Mutating a minibinder against a DUF3263 domain-containing protein

The target, a DUF3263 domain-containing protein from Mycobacteriaceae: MHLDWYDRGILAFVLGCESGSGPSDDASLAQFGITTPRVMRRFDAVLDTVRSHQIPLDDADLTLVRQAVDYRDHMPRTG

The starting minibinder, 81 residues long: GEEEEELSEEELERIVRELEREAEKRGVKAKIEKRNGKIALIFDEPDSEEEEEKQIALFKNFQKKLKNNPEVAKELARRLQ

Here is the predicted structure of the unmutated complex.
Amino acid sequence: MHLDWYDRGILAFVLGCESGSGPSDDASLAQFGITTPRVMRRFDAVLDTVRSHQIPLDDADLTLVRQAVDYRDHMPRTG
Amino acid sequence: GEEEEELSEEELERIVRELEREAEKRGVKAKIEKRNGKIALIFDEPDSEEEEEKQIALFKNFQKKLKNNPEVAKELARRLQ
Repeated sequence: MHLDWYDRGILAFVLGCESGSGPSDDASLAQFGITTPRVMRRFDAVLDTVRSHQIPLDDADLTLVRQAVDYRDHMPRTG
Repeated sequence: GEEEEELSEEELERIVRELEREAEKRGVKAKIEKRNGKIALIFDEPDSEEEEEKQIALFKNFQKKLKNNPEVAKELARRLQ
């Protein structure tokens, strides 16, 4: 199976950003018409759904999801 | 694709009206803006998860129209300068 193309776009967009601090609001609005906090909220939701249900993905989407999970796991957090 | 600028204004107006109709039918407020040389559909913060999914559906519909009509995307970008 494969990710919905909107969700795949969200993951690819976040991972393709120039810095580890995530996309800018300007970039997020240009690509999806929403601000970065909303992009990141969808990013988290996609990963939670895929991981919780162990959804079988094709190789390309699986690679993308693994990279996205790694990105989220290495993000700095206060708690 | 076509590189001519002979896309009729009637076709452009029809596509814009279709977008506005789709937005109204779905109950979604959206604005068309030019950003980074591309046409973007801008949404307000949703009041619910249901509203957010309606925004995504409209976004998908809009992107499909632009992909199917690349000259429309170019002409809209030119007009919105």

The site on the target has an aromatic patch of Trp5, Tyr6 and Phe32, with Asp4 alongside. A helix presents Asp26, Leu29 and Ala30, a loop follows with Gly33 and Ile34, and another helix carries the positively charged Arg38, Arg41 and Arg42. The binder meets this surface with two strands, their adjoining loops and its second helix.

All structures and binding outcomes here are computed from modelled interfaces, not measured. Each round mutates the parent, meaning the best design so far, and residues belong to the binder unless marked as the target's.

Round 1. In a binder loop, Phe43 rests on target Gly33 and Ile34 and shares a backbone hydrogen bond with that glycine, while Asp44 and Pro46 contact target Arg38. In which direction do Phe43 to Leu, Asp44 to Ser and Pro46 to Glu push binding? Prediction: Nowhere much, and the parent stays. Leu43 and Ser44 keep the backbone hydrogen bonds to target Gly33 and Arg38, and Glu46 only grazes target Arg38 and Arg41. Bonds made by the main chain probably leave some freedom in the side chains.

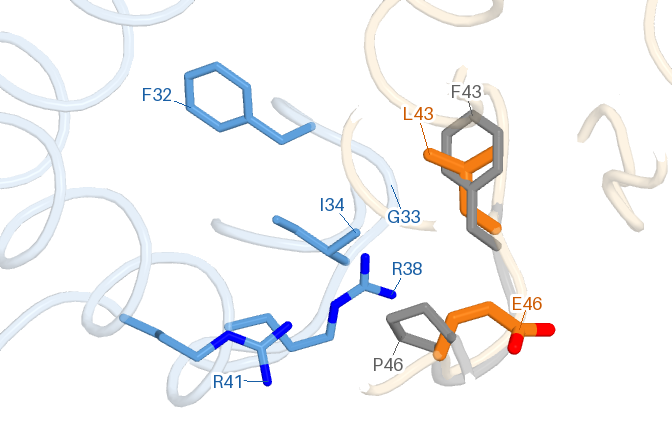
Phe43 to Leu and Pro46 to Glu near target Gly33, Ile34 and Arg38, with old side chains gray, new ones orange and target residues blue. Throughout, dashed lines are the polar contacts of just the one model drawn; the text follows the consensus of the predictions, so the two can differ.

Round 2. Asn36 lies against target Ala30, Leu41 brushes target Phe32 and Gly33, and Lys60 forms a salt bridge with target Asp4 while leaning on target Trp5. Suppose someone made Asn36 to Met, Leu41 to Ser and Lys60 to Arg. Would that be an upgrade for binding? Prediction: No, a large downgrade. The variant has no reliable modelled placement. Serine may weaken the second strand, or arginine may fit poorly where lysine sat, but the effects cannot be separated.

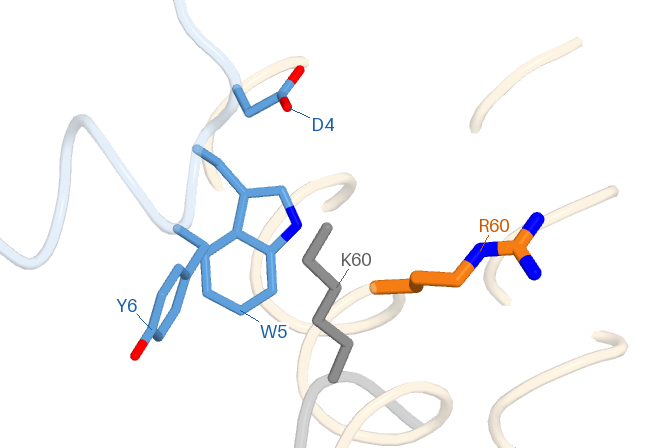
Lys60 to Arg beside target Asp4, Trp5 and Tyr6.

Round 3. The backbone of Asp44 bonds to target Arg38. On the second helix, Glu53 pairs with target Arg42, and Phe59 sits against target Trp5, Tyr6 and Phe32. Can you predict how Asp44 to Phe, Glu53 to Leu and Phe59 to Val shift affinity? Prediction: Downward; affinity likely drops sharply. No convincing complex emerges. Leucine cannot form a salt bridge, and valine is probably too short to span the aromatic patch.

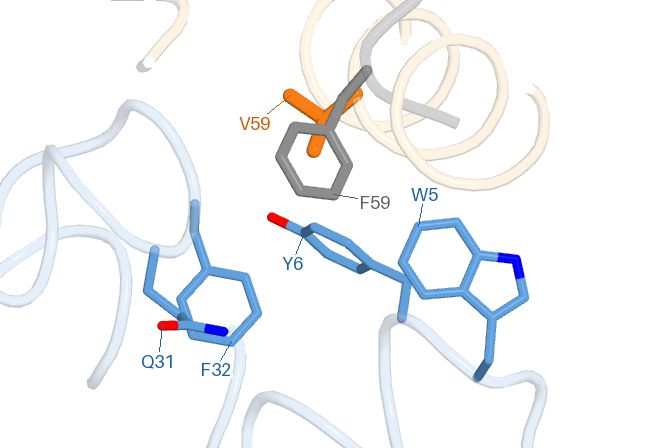
Phe59 to Val facing target Trp5, Tyr6 and Phe32.

Round 4. Leu41 skims target Phe32 and Gly33, Asp44 bonds to target Arg38, and Phe59 covers the aromatic patch. Are Leu41 to Ala, Asp44 to Asn and Phe59 to Tyr an upgrade over the parent? Prediction: No, a sideways move that is not carried forward. Ala41 remains a marginal contact and Asn44 retains the backbone bond. Tyr59 adds a hydrogen bond to the backbone of target Gln31 and keeps the aromatic contacts, presumably because the ring survives.

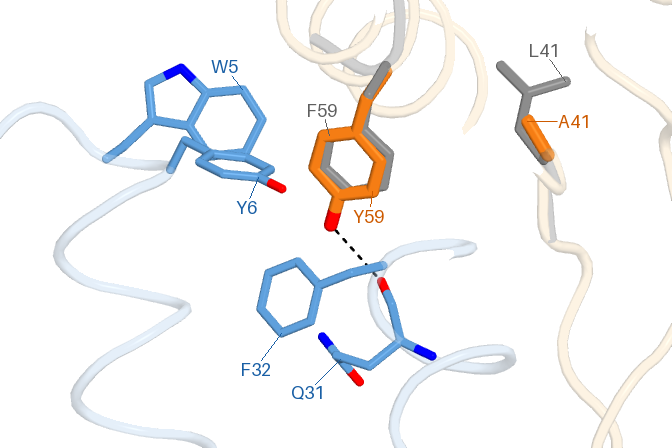
Phe59 to Tyr and Leu41 to Ala with target Trp5, Tyr6, Gln31 and Phe32.

Round 5. Asn36 touches target Ala30, Glu52 on the second helix pairs with target Arg41, and Phe59 meets the aromatic patch. Where does a variant with Asn36 to Gln, Glu52 to Gln and Phe59 to Leu land relative to the parent? Prediction: Far below it. Its position on the target is uncertain. Leucine is hydrophobic but lacks a flat aromatic face, and the lost negative charge may also contribute.

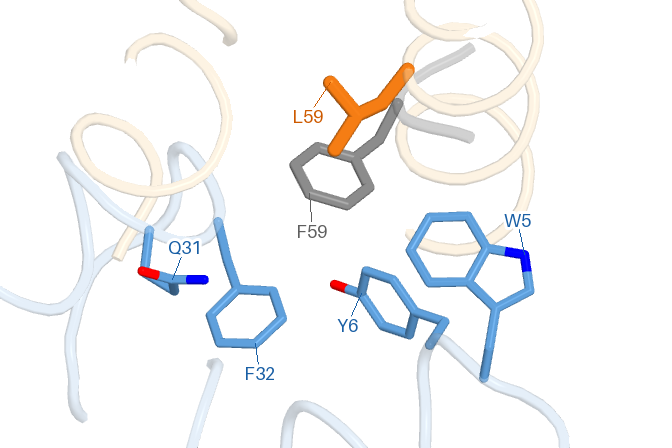
Phe59 to Leu, overlaid on the parent's pose, near target Trp5, Tyr6 and Phe32.

Round 6. Ala40 on the second strand touches target Ala30, Glu53 pairs with target Arg42, and Gln55 hydrogen-bonds to target Arg38. Is binding lower or higher after Ala40 to Thr, Glu53 to Ile and Gln55 to Phe? Prediction: Much lower. The modelled complex is too uncertain to supply contacts. A likely cause is that two target arginines lose polar partners to hydrophobic side chains.

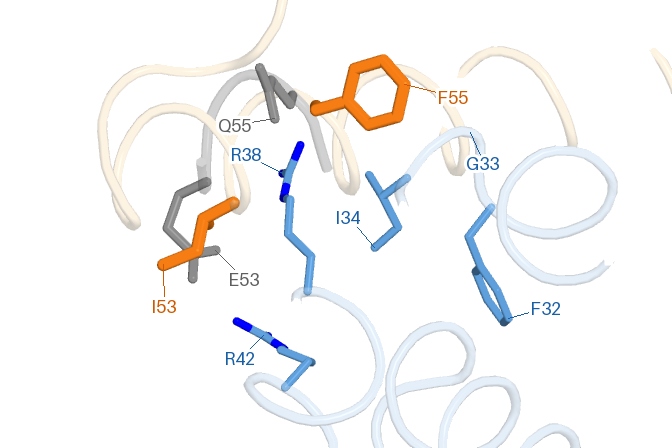
Glu53 to Ile and Gln55 to Phe, placed on the parent's pose, near target Ile34, Arg38 and Arg42.

Round 7. Gly1 has no lasting target contact. Arg35 on the first strand forms a salt bridge with target Asp26 and lies over target Leu29 and Ala30, while Gln63 on the second helix touches target Trp5. In which direction do Gly1 to Ser, Arg35 to His and Gln63 to Arg push binding? Prediction: Upward, and this variant becomes the parent. His35 keeps the packing and hydrogen-bonds to target Asp26, Arg63 stays on target Trp5, and Glu45 gains a salt bridge to target Arg41. That bridge may help, as may a positive charge beside the tryptophan ring.

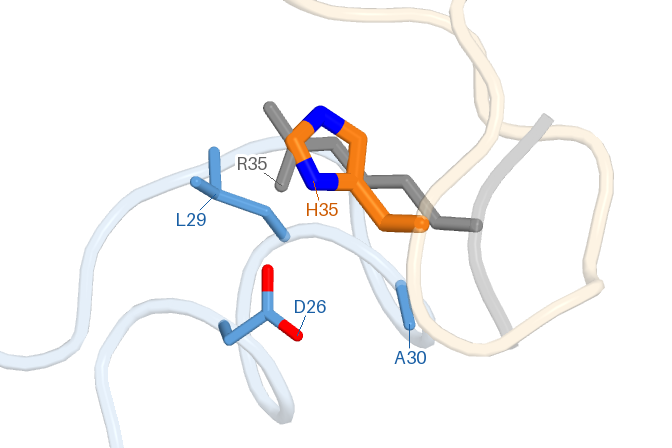
Arg35 to His beside target Asp26, Leu29 and Ala30.

Round 8. Pro46 rests on target Arg38, Glu53 pairs with target Arg42, and Phe59 spans the aromatic patch. Would swapping Pro46 to Ser, Glu53 to Arg and Phe59 to Met be an upgrade for binding? Prediction: No, a downgrade. Ser46 gains a backbone hydrogen bond to target Arg41, but Arg53 holds no partner, Met59 reaches only target Phe32, and Glu45 loses target Arg38 and Arg41. Charge repulsion and thinner packing plausibly outweigh the gain.

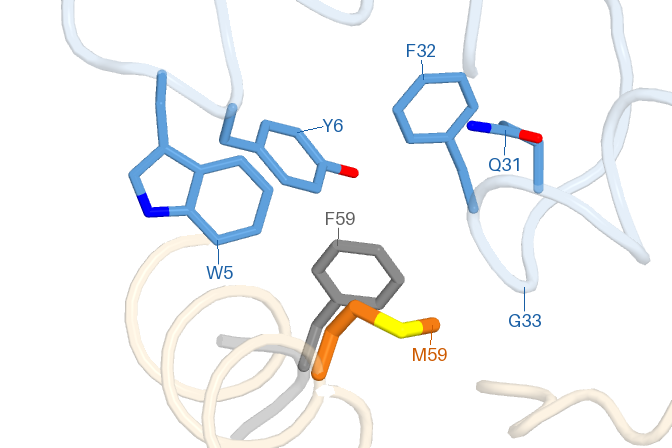
Phe59 to Met with target Trp5, Tyr6 and Phe32.

Round 9. Phe43 contacts target Gly33 and Ile34, Glu45 engages target Arg38 and Arg41, and Gln55 bonds to target Arg38. Which way do you expect Phe43 to Leu, Glu45 to Phe and Gln55 to Val to shift affinity? Prediction: Downward; affinity likely drops. Phe45 settles on target Ile34 and Arg38, taking over the backbone bond from Asp44, and Asp47 now pairs with target Arg41. However, Leu43 keeps only its backbone bond, Val55 disengages, and His35 slips off target Leu29. The rearranged loop apparently cannot repay these losses.

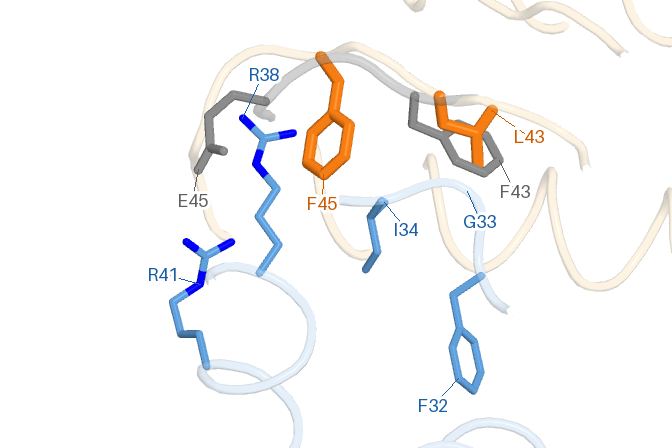
Phe43 to Leu and Glu45 to Phe near target Gly33, Ile34, Arg38 and Arg41.

Round 10. In the present parent, Glu52 only grazes target Arg38 and Arg42, Ile56 presses on target Tyr6, and Phe59 covers the aromatic patch. Are Glu52 to Asn, Ile56 to Pro and Phe59 to Lys an upgrade for binding? Prediction: No, a severe downgrade. No dependable binding arrangement appears. Proline probably disrupts the second helix, and lysine is a poor substitute for a broad nonpolar ring.

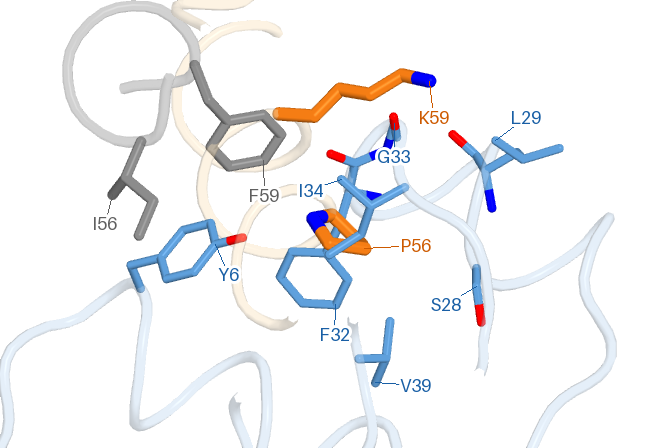
Phe59 to Lys and Ile56 to Pro, overlaid on the parent's pose, near target Tyr6, Phe32 and Ile34.

Round 11. Ser8 lies in a loop with no steady partner, Pro46 touches target Arg38, and Phe59 contacts the aromatic patch. Where do Ser8 to Glu, Pro46 to Gly and Phe59 to Lys land the variant relative to the parent? Prediction: Far below it. Again the binder cannot be placed reliably. Lys59, shared with the previous round, is the natural suspect, although glycine may also loosen the loop.

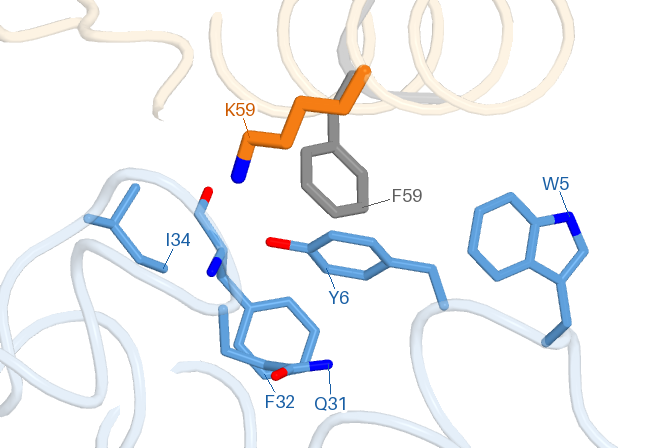
Phe59 to Lys, superimposed on the parent's pose, facing target Trp5, Tyr6 and Phe32.

Round 12. Asn36, between the strands, touches target Ala30, Ile42 on the second strand meets target Leu29 and Gly33, and Lys65 has no stable target contact. Is binding lower or higher after Asn36 to Asp, Ile42 to Val and Lys65 to Leu? Prediction: Higher, so all three mutations join the parent. Asp36 makes a backbone hydrogen bond to target Asp26, though this brings like charges together. Val42 keeps only target Leu29, and Phe43 loses target Ile34. These mixed changes do not clearly explain the gain; Leu65 might stabilize the second helix.

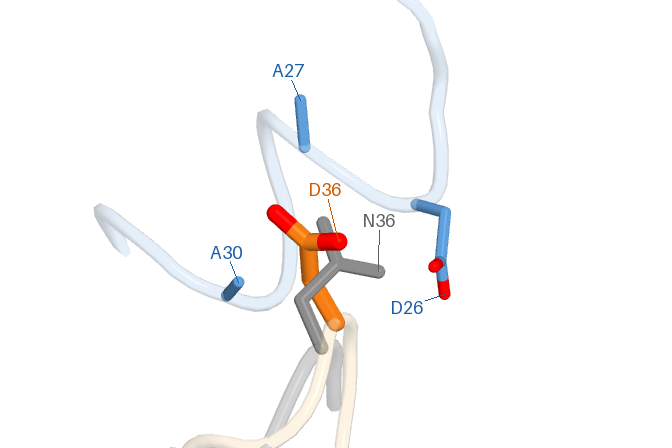
Asn36 to Asp beside target Asp26, Ala27 and Ala30.

Round 13. Glu45 lies on target Arg38 and pairs with target Arg41, Glu52 brushes target Arg38 and Arg42, and Gln55 bonds to target Arg38. In which direction do Glu45 to Asp, Glu52 to Asp and Gln55 to Ala push binding? Prediction: Downward. Both aspartates form salt bridges with target Arg38, and Phe43 regains target Ile34, but the bridge to target Arg41 and the Gln55 hydrogen bond disappear. Spreading partners across the arginines may work better than crowding one.

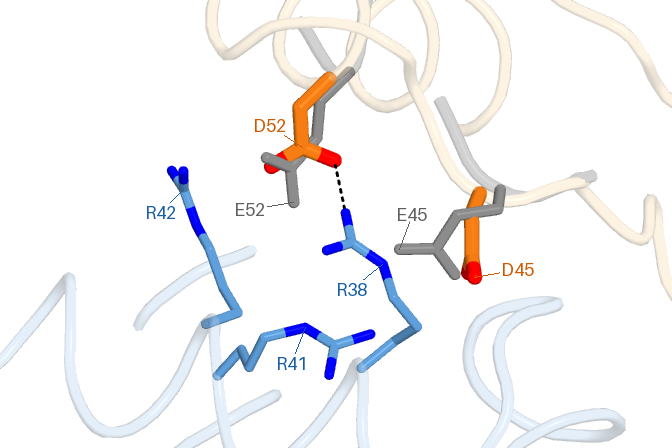
Glu45 to Asp and Glu52 to Asp among target Arg38, Arg41 and Arg42.

Round 14. Glu45, Glu53 and Lys60 form salt bridges with target Arg41, Arg42 and Asp4, respectively. Suppose someone made Glu45 to Asp, Glu53 to Asp and Lys60 to Tyr. Would that be an upgrade for binding? Prediction: No, a steep downgrade. The variant finds no trustworthy placement. The shorter acids may fall short of their original partners, and tyrosine offers no positive charge to target Asp4.

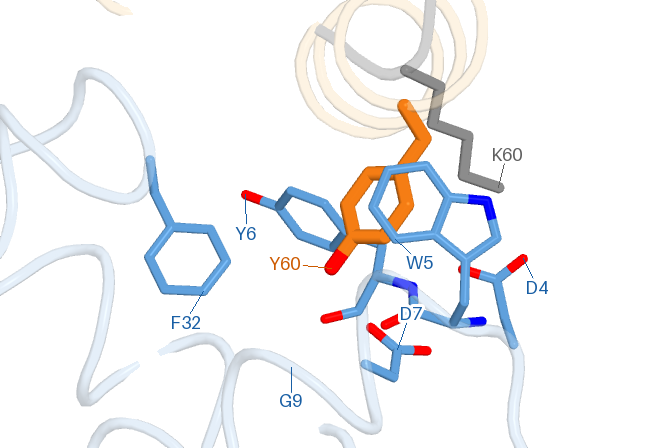
Lys60 to Tyr, overlaid on the parent's pose, near target Asp4, Trp5 and Tyr6.

Round 15. Glu4 and Leu7 in the opening loop and Asn61 on the second helix make no persistent target contact. Can you predict how Glu4 to Gly, Leu7 to Val and Asn61 to Val shift affinity? Prediction: Upward; affinity likely rises, making this the new parent. The new residues also stay off the target, while Asp36 now packs against target Asp26. The contacts explain little, so any benefit is probably indirect.

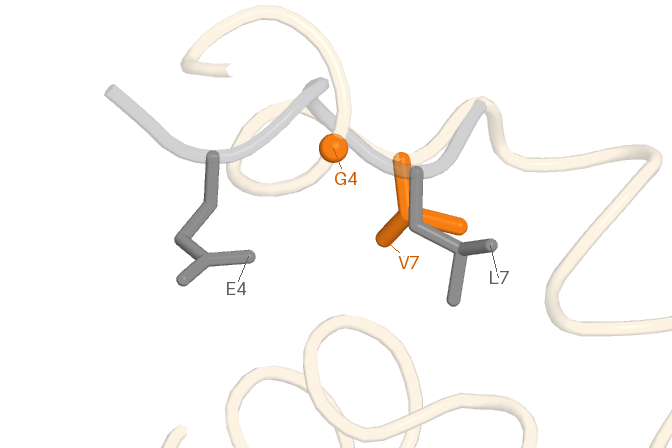
Glu4 to Gly and Leu7 to Val, with no target residue near enough to show.

Round 16. Ile15 on the first helix and Glu71 and Glu75 on the third lack steady target partners. Are Ile15 to Phe, Glu71 to Asn and Glu75 to Ala an upgrade over the parent? Prediction: No, a sideways move, and the parent is retained. Asp36 loses its packing against target Asp26. The mutated positions remain outside the interface, which probably explains the tolerance.

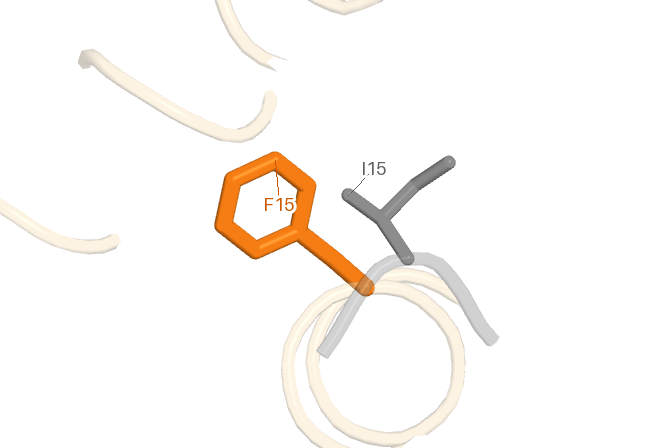
Ile15 to Phe, too far from the target for any of its residues to appear.

Round 17. Glu52 skims target Arg38 and Arg42, Glu53 pairs with target Arg42, and Phe59 now touches target Gln31 as well as the aromatic patch. Where does a variant with Glu52 to Ala, Glu53 to Val and Phe59 to Tyr land relative to the parent? Prediction: Far below it. Its bound position is unresolved. Tyr59 is tolerated in round 4, albeit in a different background, so suspicion falls on removing the acids, especially Glu53.

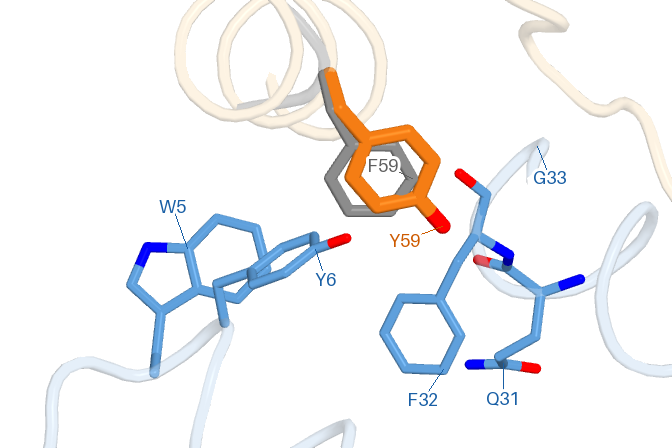
Phe59 to Tyr, placed on the parent's pose, with target Trp5, Tyr6, Gln31 and Phe32.

Round 18. Glu53 pairs with target Arg42, Ile56 presses on target Tyr6, and Arg63 lies against target Trp5. Is binding lower or higher after Glu53 to Arg, Ile56 to Ser and Arg63 to Gln? Prediction: Much lower. Ser56 and Gln63 still touch the same target rings, but Arg53 has no steady partner. Reversing the charge beside target Arg42 probably hurts, and serine offers less hydrophobic surface than isoleucine.

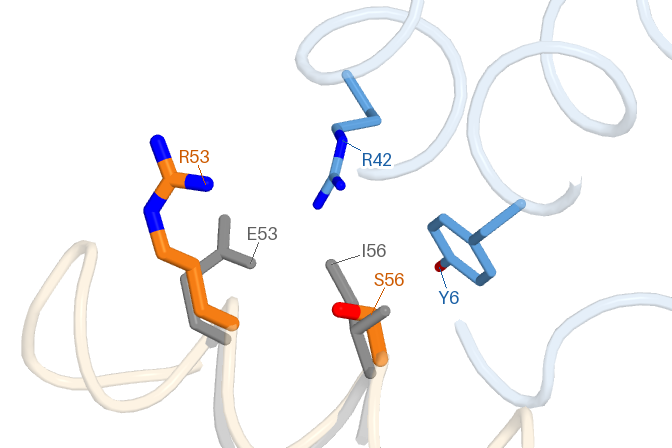
Ile56 to Ser and Glu53 to Arg near target Tyr6 and Arg42.

The best design overall comes from round 15 and is predicted to bind far better than the start, with a confidently modelled interface. It carries Gly1 to Ser, Glu4 to Gly, Leu7 to Val, Arg35 to His, Asn36 to Asp, Ile42 to Val, Asn61 to Val, Gln63 to Arg and Lys65 to Leu.

Its sequence: SEEGEEVSEEELERIVRELEREAEKRGVKAKIEKHDGKIALVFDEPDSEEEEEKQIALFKVFRKLLKNNPEVAKELARRLQ

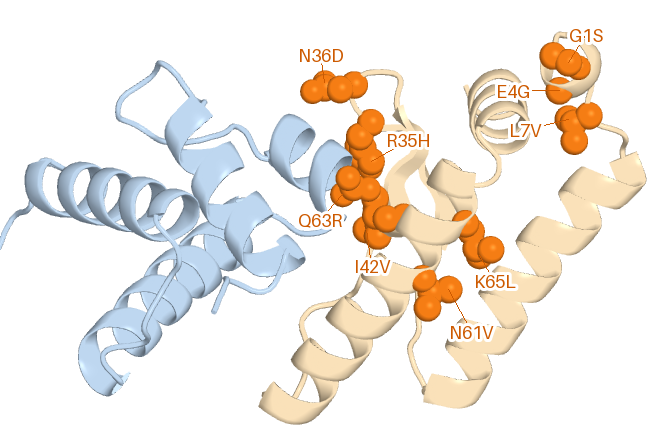
The final complex, with the target pale blue, the binder pale orange and side chains that differ from the start as orange spheres.

What does this target want from a binder? Because mutations always arrive together, each preference is an inference. At the target's aromatic patch, the predictions favor a ring at binder position 59, Phe or possibly Tyr, flanked by hydrophobic Ile56, by Lys60 reaching target Asp4, and by Arg63 on target Trp5. At the basic helix, they favor a partner for each arginine: Glu53 for target Arg42, Glu45 for target Arg41 and Gln55 for target Arg38. His35, Ala40 and Val42 provide compact packing around target Leu29 and Ala30, while positions 43 and 44 bond through the backbone and allow some variety.

The predictions argue against nonaromatic residues at position 59, proline or serine at 56, hydrophobic replacements for Gln55, and arginine or tyrosine at 60. They also consistently favor keeping Glu53, since every variant that replaces it fares worse, even one that preserves its charge with aspartate.